Mutating a minibinder against a glycine N-acyltransferase-like protein

A tryptophan, with its broad indole ring, sits in a loop at the binding site of our target, a glycine N-acyltransferase-like protein from Branchiostoma. The site also takes in a helix bearing aromatic and charged side chains, and a strand near the C-terminus. All structures and binding effects described here come from computation, and none is an experimental measurement.

The target sequence is: MGKPVPQQDDLLQLYTGFKLGGYATNRLPDSSVSLGRLGPEHAEFVNRTWTWGGPPKVLEFIRYVLATFPSKCVFNKQGEPLAYTVQQPWGECGMSKALVPGRYGTIAMKSMGNEVLKAGDVPYGFMEPSNKKMKKVVDGDLVPKWDPSGSCFYVSL

The 76-residue starting binder is: MTVEELLELAKKALGSDDPEVVMAREMRFLSPDDPYRRLNVMFKKRDPETGEIETYLVSVNVDDDDDVEIIVRKLL

The binder lays its first strand along the target's C-terminal stretch, with a backbone hydrogen bond from binder Ala24 to target Val155. Binder Arg25, Met27, Asn40 and Leu57 gather around the tryptophan, target Trp90, while binder Met23 and Met42 rest against the target helix. Each round mutates the binder and is compared with the parent sequence, the best design so far. A variant is carried forward only if it improves on that parent.

Round 1 combines Glu20Lys and Arg73Trp, and the variant is predicted to bind far more weakly. In the parent, Glu20 on the first strand forms a salt bridge with target Lys57, and Arg73 on the fourth donates a hydrogen bond to the backbone of target Pro89. The variant has no reliable modelled placement. Putting lysine opposite lysine plausibly turns attraction into repulsion, though the tryptophan may share the blame.

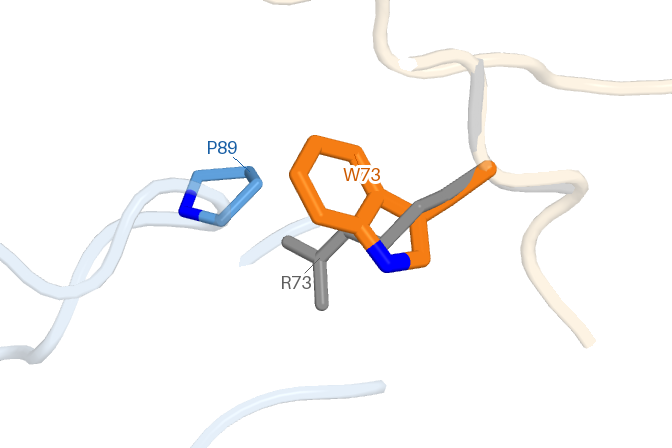
Arg73Trp near target Pro89, overlaid on the parent's pose, with the old side chain gray, the new one orange and target residues blue. Dashes in these pictures mark polar contacts in a single prediction; the description keeps to bonds found in a majority of the models.

Round 2 brings Met23Phe and Leu30Glu, which are predicted to diminish binding sharply. Met23 lies against target Val58, Phe61 and Tyr154, and Leu30, in the loop after the first strand, against target Ser149. No dependable complex emerges. Methionine can bend to fit between aromatic rings, so a rigid phenyl group may be a poor substitute.

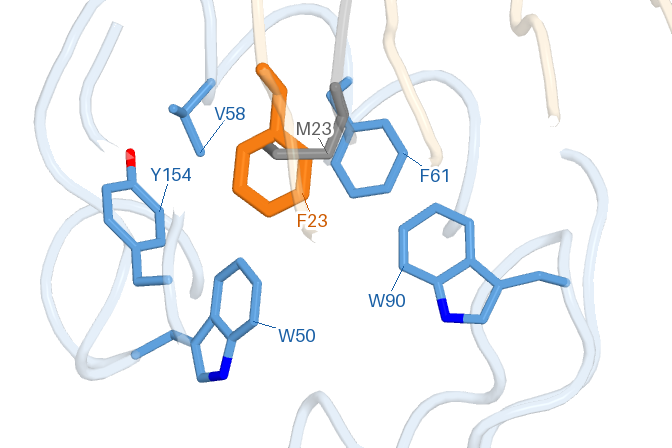
Met23Phe with target Trp50, Val58, Phe61, Trp90 and Tyr154.

With Met27Phe and Ser31Phe in round 3, the modelled interaction gets much weaker. Met27 nestles among target Trp90, Glu92, Tyr124 and Phe126, whereas the loop residue Ser31 only grazes target Trp146 and Asp147. The variant's position is uncertain, but crowding at the well-surrounded position 27 is a reasonable guess.

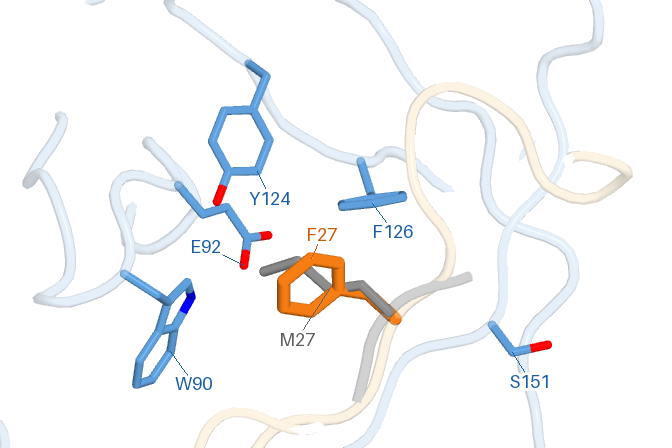
Met27Phe overlaid on the parent's pose, with target Trp90, Glu92, Tyr124 and Phe126.

Round 4 tries Ala24Leu and Leu30Phe, and the result is predicted to bind far worse. Leu24 touches target Val155 and Leu157 but lacks the backbone hydrogen bond that Ala24 makes to Val155. Phe30 meets target Ser149 just as leucine does. The added bulk may disturb strand pairing, and extra nonpolar contact evidently need not make up for that.

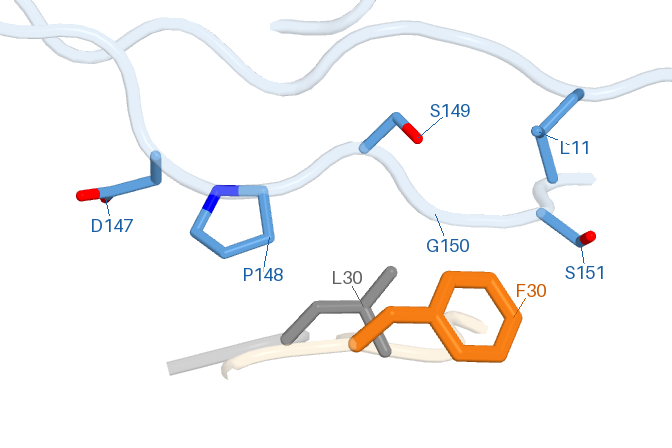
Leu30Phe beside target Asp147, Pro148, Ser149 and Gly150.

In round 5, Val22Leu and Arg28Phe, both on the first strand, are predicted to boost binding. Position 22 trades contact with target Phe61 for Glu60. Arg28 merely brushes target Ser149 through Ser151, but Phe28 rests on target Pro6 and Ser151 and forms a backbone hydrogen bond with the latter. Elsewhere, binder Met42 gains target Pro89 and binder Lys44 gains target Glu60. Longer strand pairing could explain the improvement, though neither mutation is tested alone. Both enter the parent sequence.

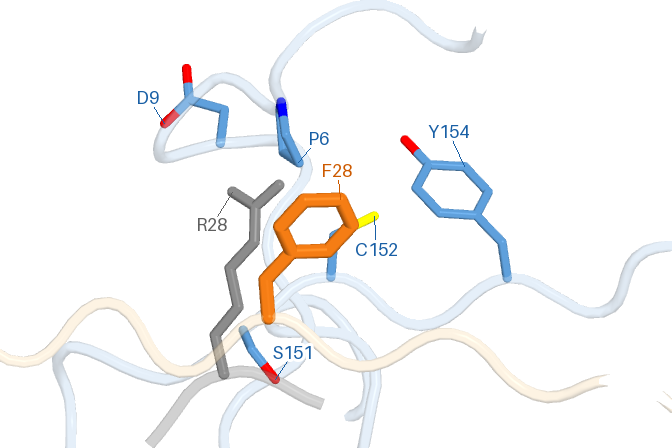
Arg28Phe with target Pro6, Asp9, Ser151, Cys152 and Tyr154.

Round 6 introduces Glu4Ser, Arg25His, Leu30Ser and Thr55Ser, and this variant is predicted to bind more weakly. His25 replaces arginine's salt bridge to target Glu92 with hydrogen bonds to Glu92 and Trp90. Ser30 gains hydrogen bonds to target Ser149, Ser55 keeps threonine's contact with target Tyr64, and position 4 loses its faint touch on the target's N-terminus. Binder Met27 and Met42 let go of target Glu92 and Pro89, respectively. With gains and losses so mixed, the contacts offer no clear cause.

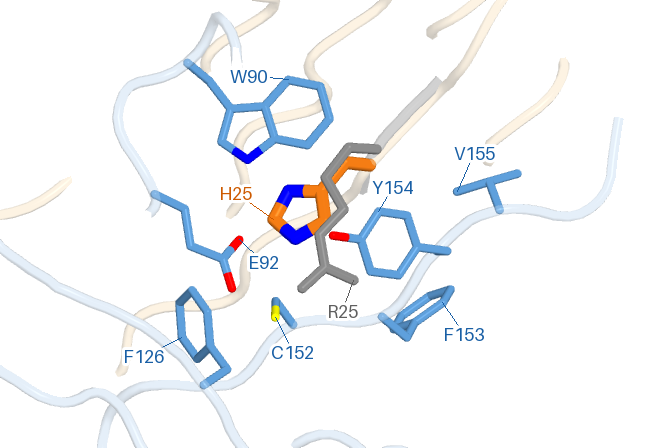
Arg25His with target Trp90, Glu92, Cys152 and Tyr154.

Arg25Gln and Leu30Lys follow in round 7, leaving predicted binding about the same. Gln25 gives up the salt bridge but lies against target Trp90, Cys152 and Tyr154 and hydrogen-bonds to Glu92 and Tyr154. Lys30 pairs its backbone with target Ser149, which leucine only skims in this parent. The charge at position 25 appears dispensable, unless the loop compensates. The parent stays unchanged.

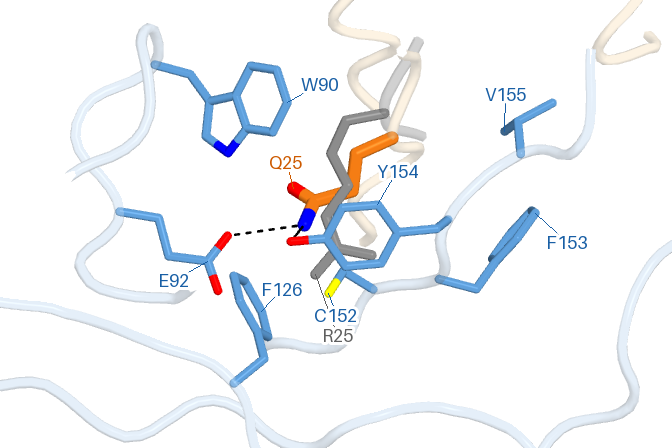
Arg25Gln with target Trp90, Glu92, Cys152 and Tyr154.

Round 8 makes Met23Phe, Glu26Met, Met27Pro and Leu30Lys, and the modelled interaction gets far weaker. Both original methionines contact target Trp90, with Glu26 between them lightly touching target Cys152 and Phe153. The variant finds no convincing pose. Proline lacks an amide hydrogen and fits badly within a strand, so it is a natural suspect, as is Phe23. Lys30 seems less likely, having been tolerated in round 7.

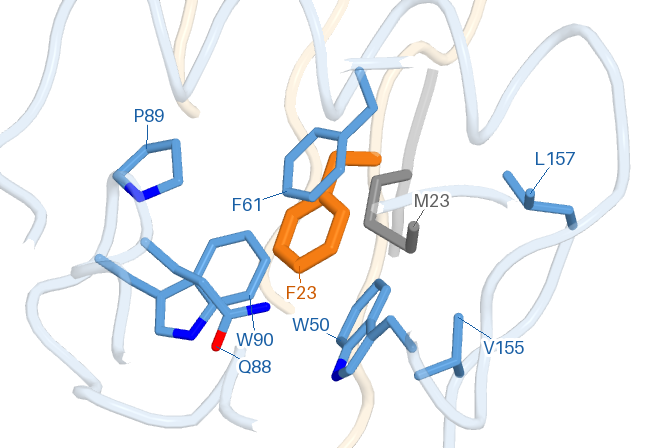
Met23Phe overlaid on the parent's pose, with target Trp50, Phe61, Pro89 and Trp90.

Round 9 joins Glu20Asp, Arg25Ile, Thr55Trp and Leu76Pro, giving a design predicted to bind more tightly. Asp20 retains the salt bridge to target Lys57, still close to the like-charged target Glu60. Ile25 loses the salt bridge to target Glu92 and settles against Trp90, Cys152 and Tyr154; a branched, strand-favoring hydrocarbon plausibly suits these largely nonpolar neighbors. Trp55, on the third strand, offers target Tyr64 a broader surface than threonine does. At the binder's tail, where leucine hardly reaches Tyr64, Pro76 hydrogen-bonds to it through the backbone and touches target Thr68. The credit belongs to the set, and all four mutations join the parent sequence.

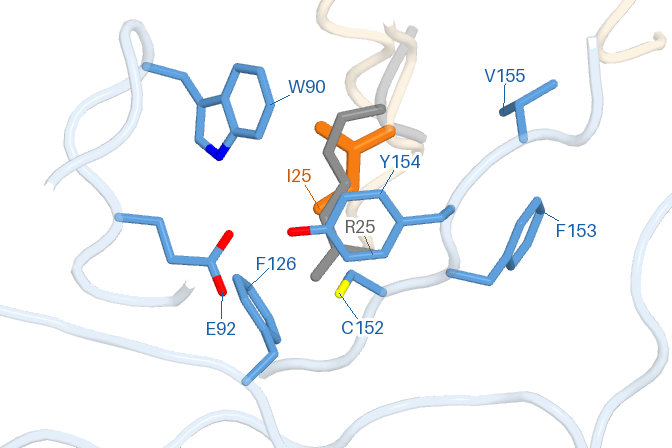
Arg25Ile with target Trp90, Glu92, Cys152 and Tyr154.

Glu26Gln and Leu75Ala, in round 10, are predicted to diminish binding greatly. In the current parent, Glu26 rests on target Phe153 and pairs with its backbone, while Leu75 in the tail covers target Tyr64 and Phe69. The variant cannot be placed with confidence. Alanine is probably too short to cover those rings. Glutamine could in principle keep the backbone bond, so any harm from it is harder to explain.

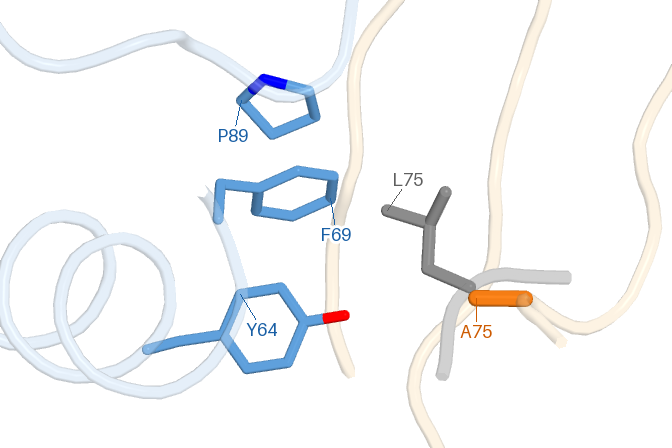
Leu75Ala overlaid on the parent's pose, with target Tyr64, Phe69 and Pro89.

Round 11 tests Val3Ile, Asp20Glu, Leu57Asn and Pro76Ser, and the variant is predicted to bind much worse. Ile3, in the first helix, adds target Phe153 to valine's contact with Val155. However, Glu20 misses the salt bridge, Asn57 scarcely reaches target Trp90, and Ser76 loses both the hydrogen bond to target Tyr64 and the contact with Thr68. Binder Met23 also leaves Trp90. Glutamate makes that salt bridge in earlier parents, so thinner packing around the indole and the tail seems the better explanation.

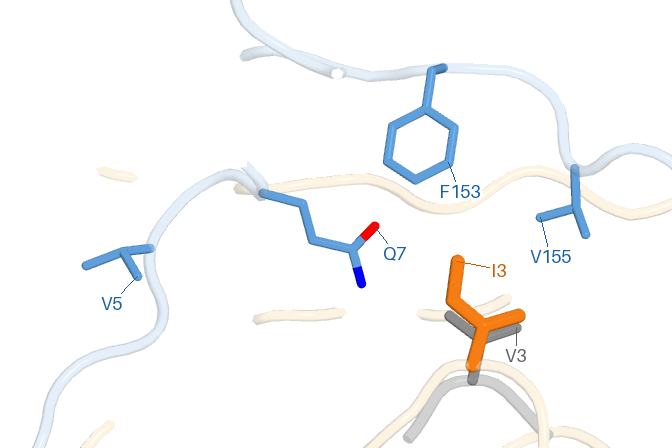
Val3Ile with target Val5, Gln7, Phe153 and Val155.

When round 12 applies Glu26Leu and Asp64Glu, the modelled interaction gets much weaker, and no trustworthy pose remains. Binder Asp64 lies in a loop with no lasting target contact, and its replacement is conservative. Suspicion therefore falls on position 26, beside target Phe153, although the contacts do not reveal why glutamate should be preferred there.

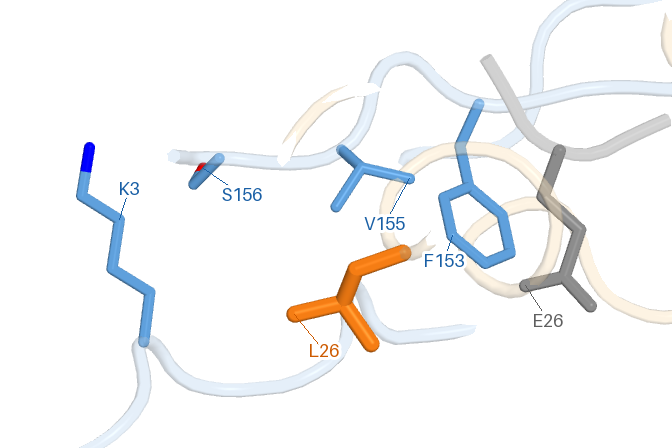
Glu26Leu overlaid on the parent's pose, with target Lys3, Phe153, Val155 and Ser156.

Round 13 combines Glu26Phe, Met27Phe, Leu39Val and Lys44Arg, which are predicted to diminish binding severely. The binder shifts. Phe26 meets target Cys152 and Tyr154 in place of the pairing with Phe153, and Phe27 abandons target Trp90, Phe126 and Cys152 for a glancing touch on Ser151. On the second strand, Val39 loses a marginal contact with target Val155, while Arg44 preserves lysine's salt bridge to target Glu60. The adjacent new rings may be pushing the first strand out of alignment.

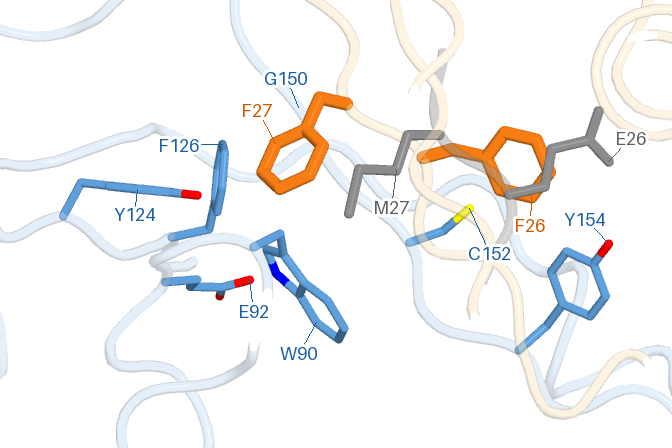
Glu26Phe and Met27Phe with target Trp90, Phe126, Cys152 and Tyr154.

The round 14 variant carries Glu4Arg, Leu22Tyr, Glu26Gln and Leu57Pro and is predicted to bind far more weakly. In the parent, Glu4 grazes target Lys3, Leu22 lies against target Lys57 and Glu60, and Glu26 pairs with target Phe153. Binder Leu57 supports target Trp90 from the third strand, which proline could distort. With no credible pose to inspect, these possible causes cannot be separated.

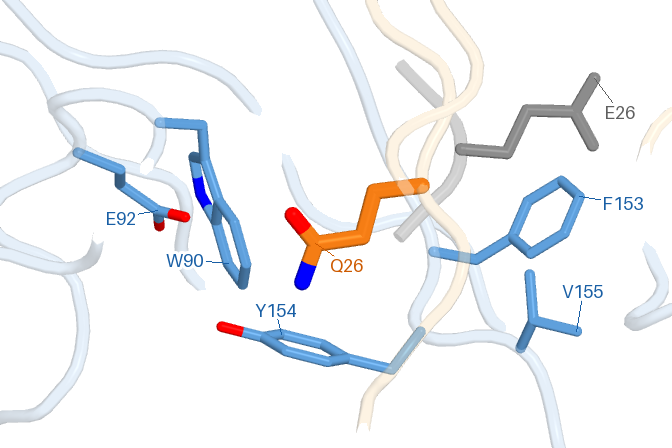
Glu26Gln overlaid on the parent's pose, with target Phe153, Tyr154 and Val155.

Round 15 pairs Glu26Leu with Phe29Leu, and the design is predicted to bind far worse. Its placement is unresolved. Phe29, near the end of the first strand, makes only light contact with target Leu14, Phe126, Ser149 and Gly150. Sharing Glu26Leu with round 12 strengthens the case against that mutation without isolating it.

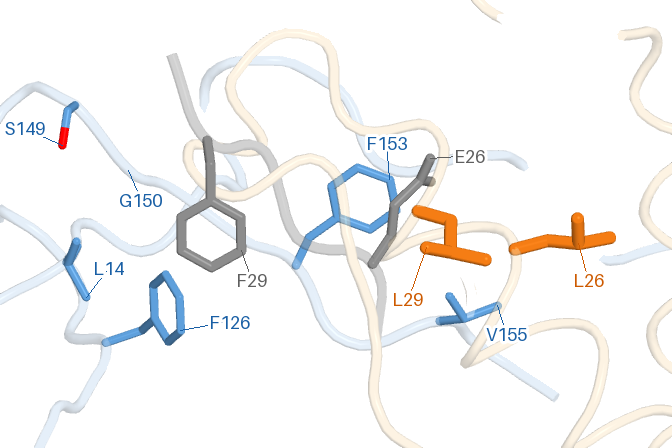
Glu26Leu and Phe29Leu overlaid on the parent's pose, with target Leu14, Phe126, Ser149 and Phe153.

For Asp20Asn, Phe28Tyr, Lys44Glu and Leu75Phe in round 16, the modelled interaction gets a great deal weaker. No firm pose is found, but the charges suggest a reason: Asn20 cannot form a salt bridge with target Lys57, and Glu44 would face target Glu60 with the same charge. The larger side chains at 28, next to target Phe153, and at 75, next to target Tyr64 and Phe69, may also contribute.

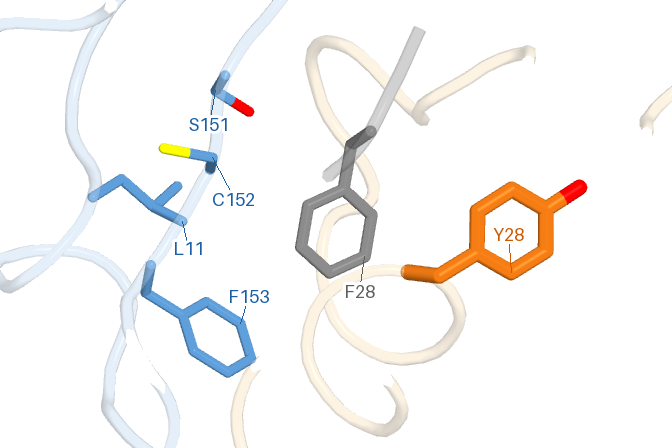
Phe28Tyr overlaid on the parent's pose, with target Leu11, Ser151, Cys152 and Phe153.

Round 17 makes Ala24Leu, Glu26Arg, Phe29Leu and Met42Ile, and these are predicted to diminish binding heavily. The binder adopts a different pose. Leu24 touches target Tyr154 and, as in round 4, lacks the backbone bond to Val155, while Arg26 and Leu29 make no persistent contact. Ile42 exchanges target Tyr64 for Trp90 and pairs its backbone with target Tyr154 and Ser156. The second strand thus seems to take over the pairing, in a less favorable arrangement.

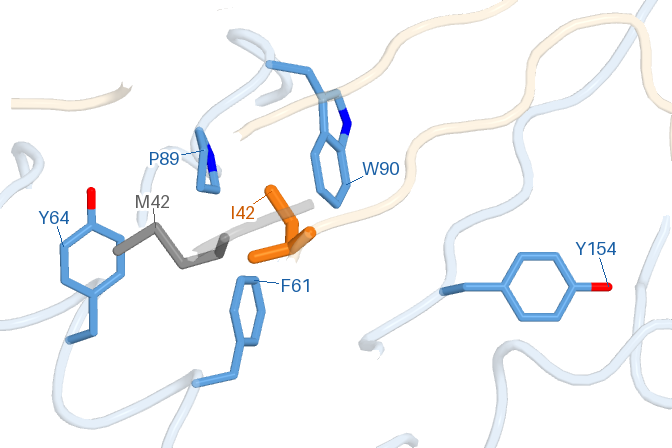
Met42Ile with target Phe61, Tyr64, Pro89, Trp90 and Tyr154.

Round 18 introduces Val21Arg and Arg73His, and the variant is predicted to bind much more weakly. Val21 sits against target Leu157, whereas Arg21 only brushes Leu157 and Lys57. His73 loses arginine's slight contact with target Pro89, and binder Leu75 slips off target Phe69. Replacing a nonpolar contact with a positive charge near a lysine is a plausible cause.

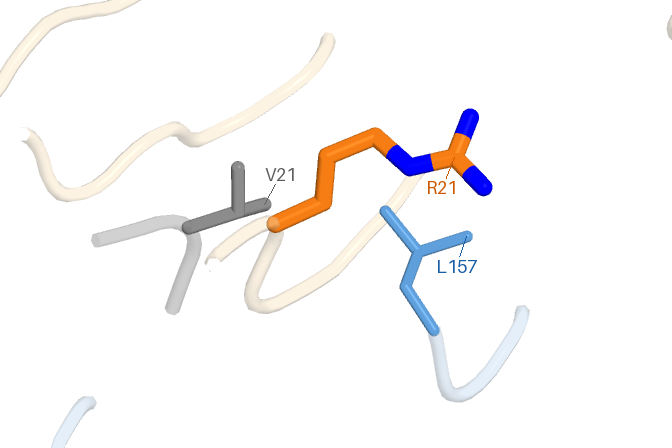
Val21Arg beside target Leu157.

The best design overall comes from round 9. It carries Glu20Asp, Val22Leu, Arg25Ile, Arg28Phe, Thr55Trp and Leu76Pro, has a confidently modelled interface, and is predicted to bind better than the start.

Its sequence is: MTVEELLELAKKALGSDDPDVLMAIEMFFLSPDDPYRRLNVMFKKRDPETGEIEWYLVSVNVDDDDDVEIIVRKLP

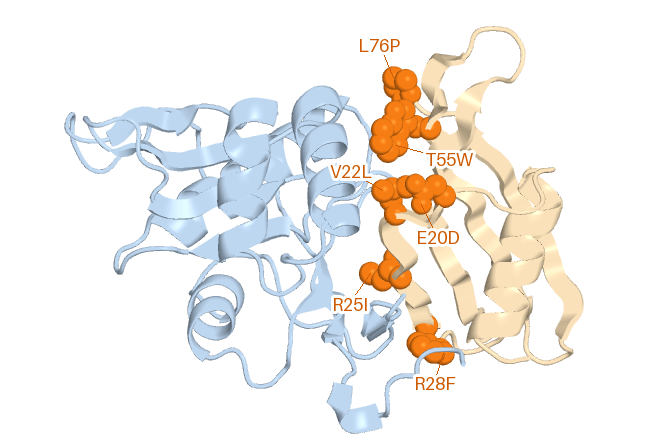
The whole final complex, with the target pale blue, the binder pale orange and side chains that differ from the start as orange spheres.

For this target, the predictions favor a binder strand whose backbone pairs with target Val155, Phe153, Ser151 and Ser149 through binder positions 24, 26, 28 and 30. Along it, they favor small alanine at 24, glutamate at 26 and phenylalanine at 28, with some freedom at 30. Around target Trp90 and its aromatic neighbors they favor nonpolar side chains: flexible methionines at binder 23 and 27, isoleucine at 25 and leucine at 57. Binder Val21 covers target Leu157, and binder Met42, Trp55, Leu75 and Pro76 cover the region around target Tyr64. An acid at binder 20 and a base at 44 complement target Lys57 and Glu60.

The predictions argue against reversing those charges, putting rigid rings at 23 or 27, enlarging 24, placing proline inside a strand, or making the nonpolar contacts smaller or more polar. Every variant that replaces Glu26 is also predicted to bind far worse. Because mutations always arrive in groups, each preference remains an inference, firmest where several rounds agree.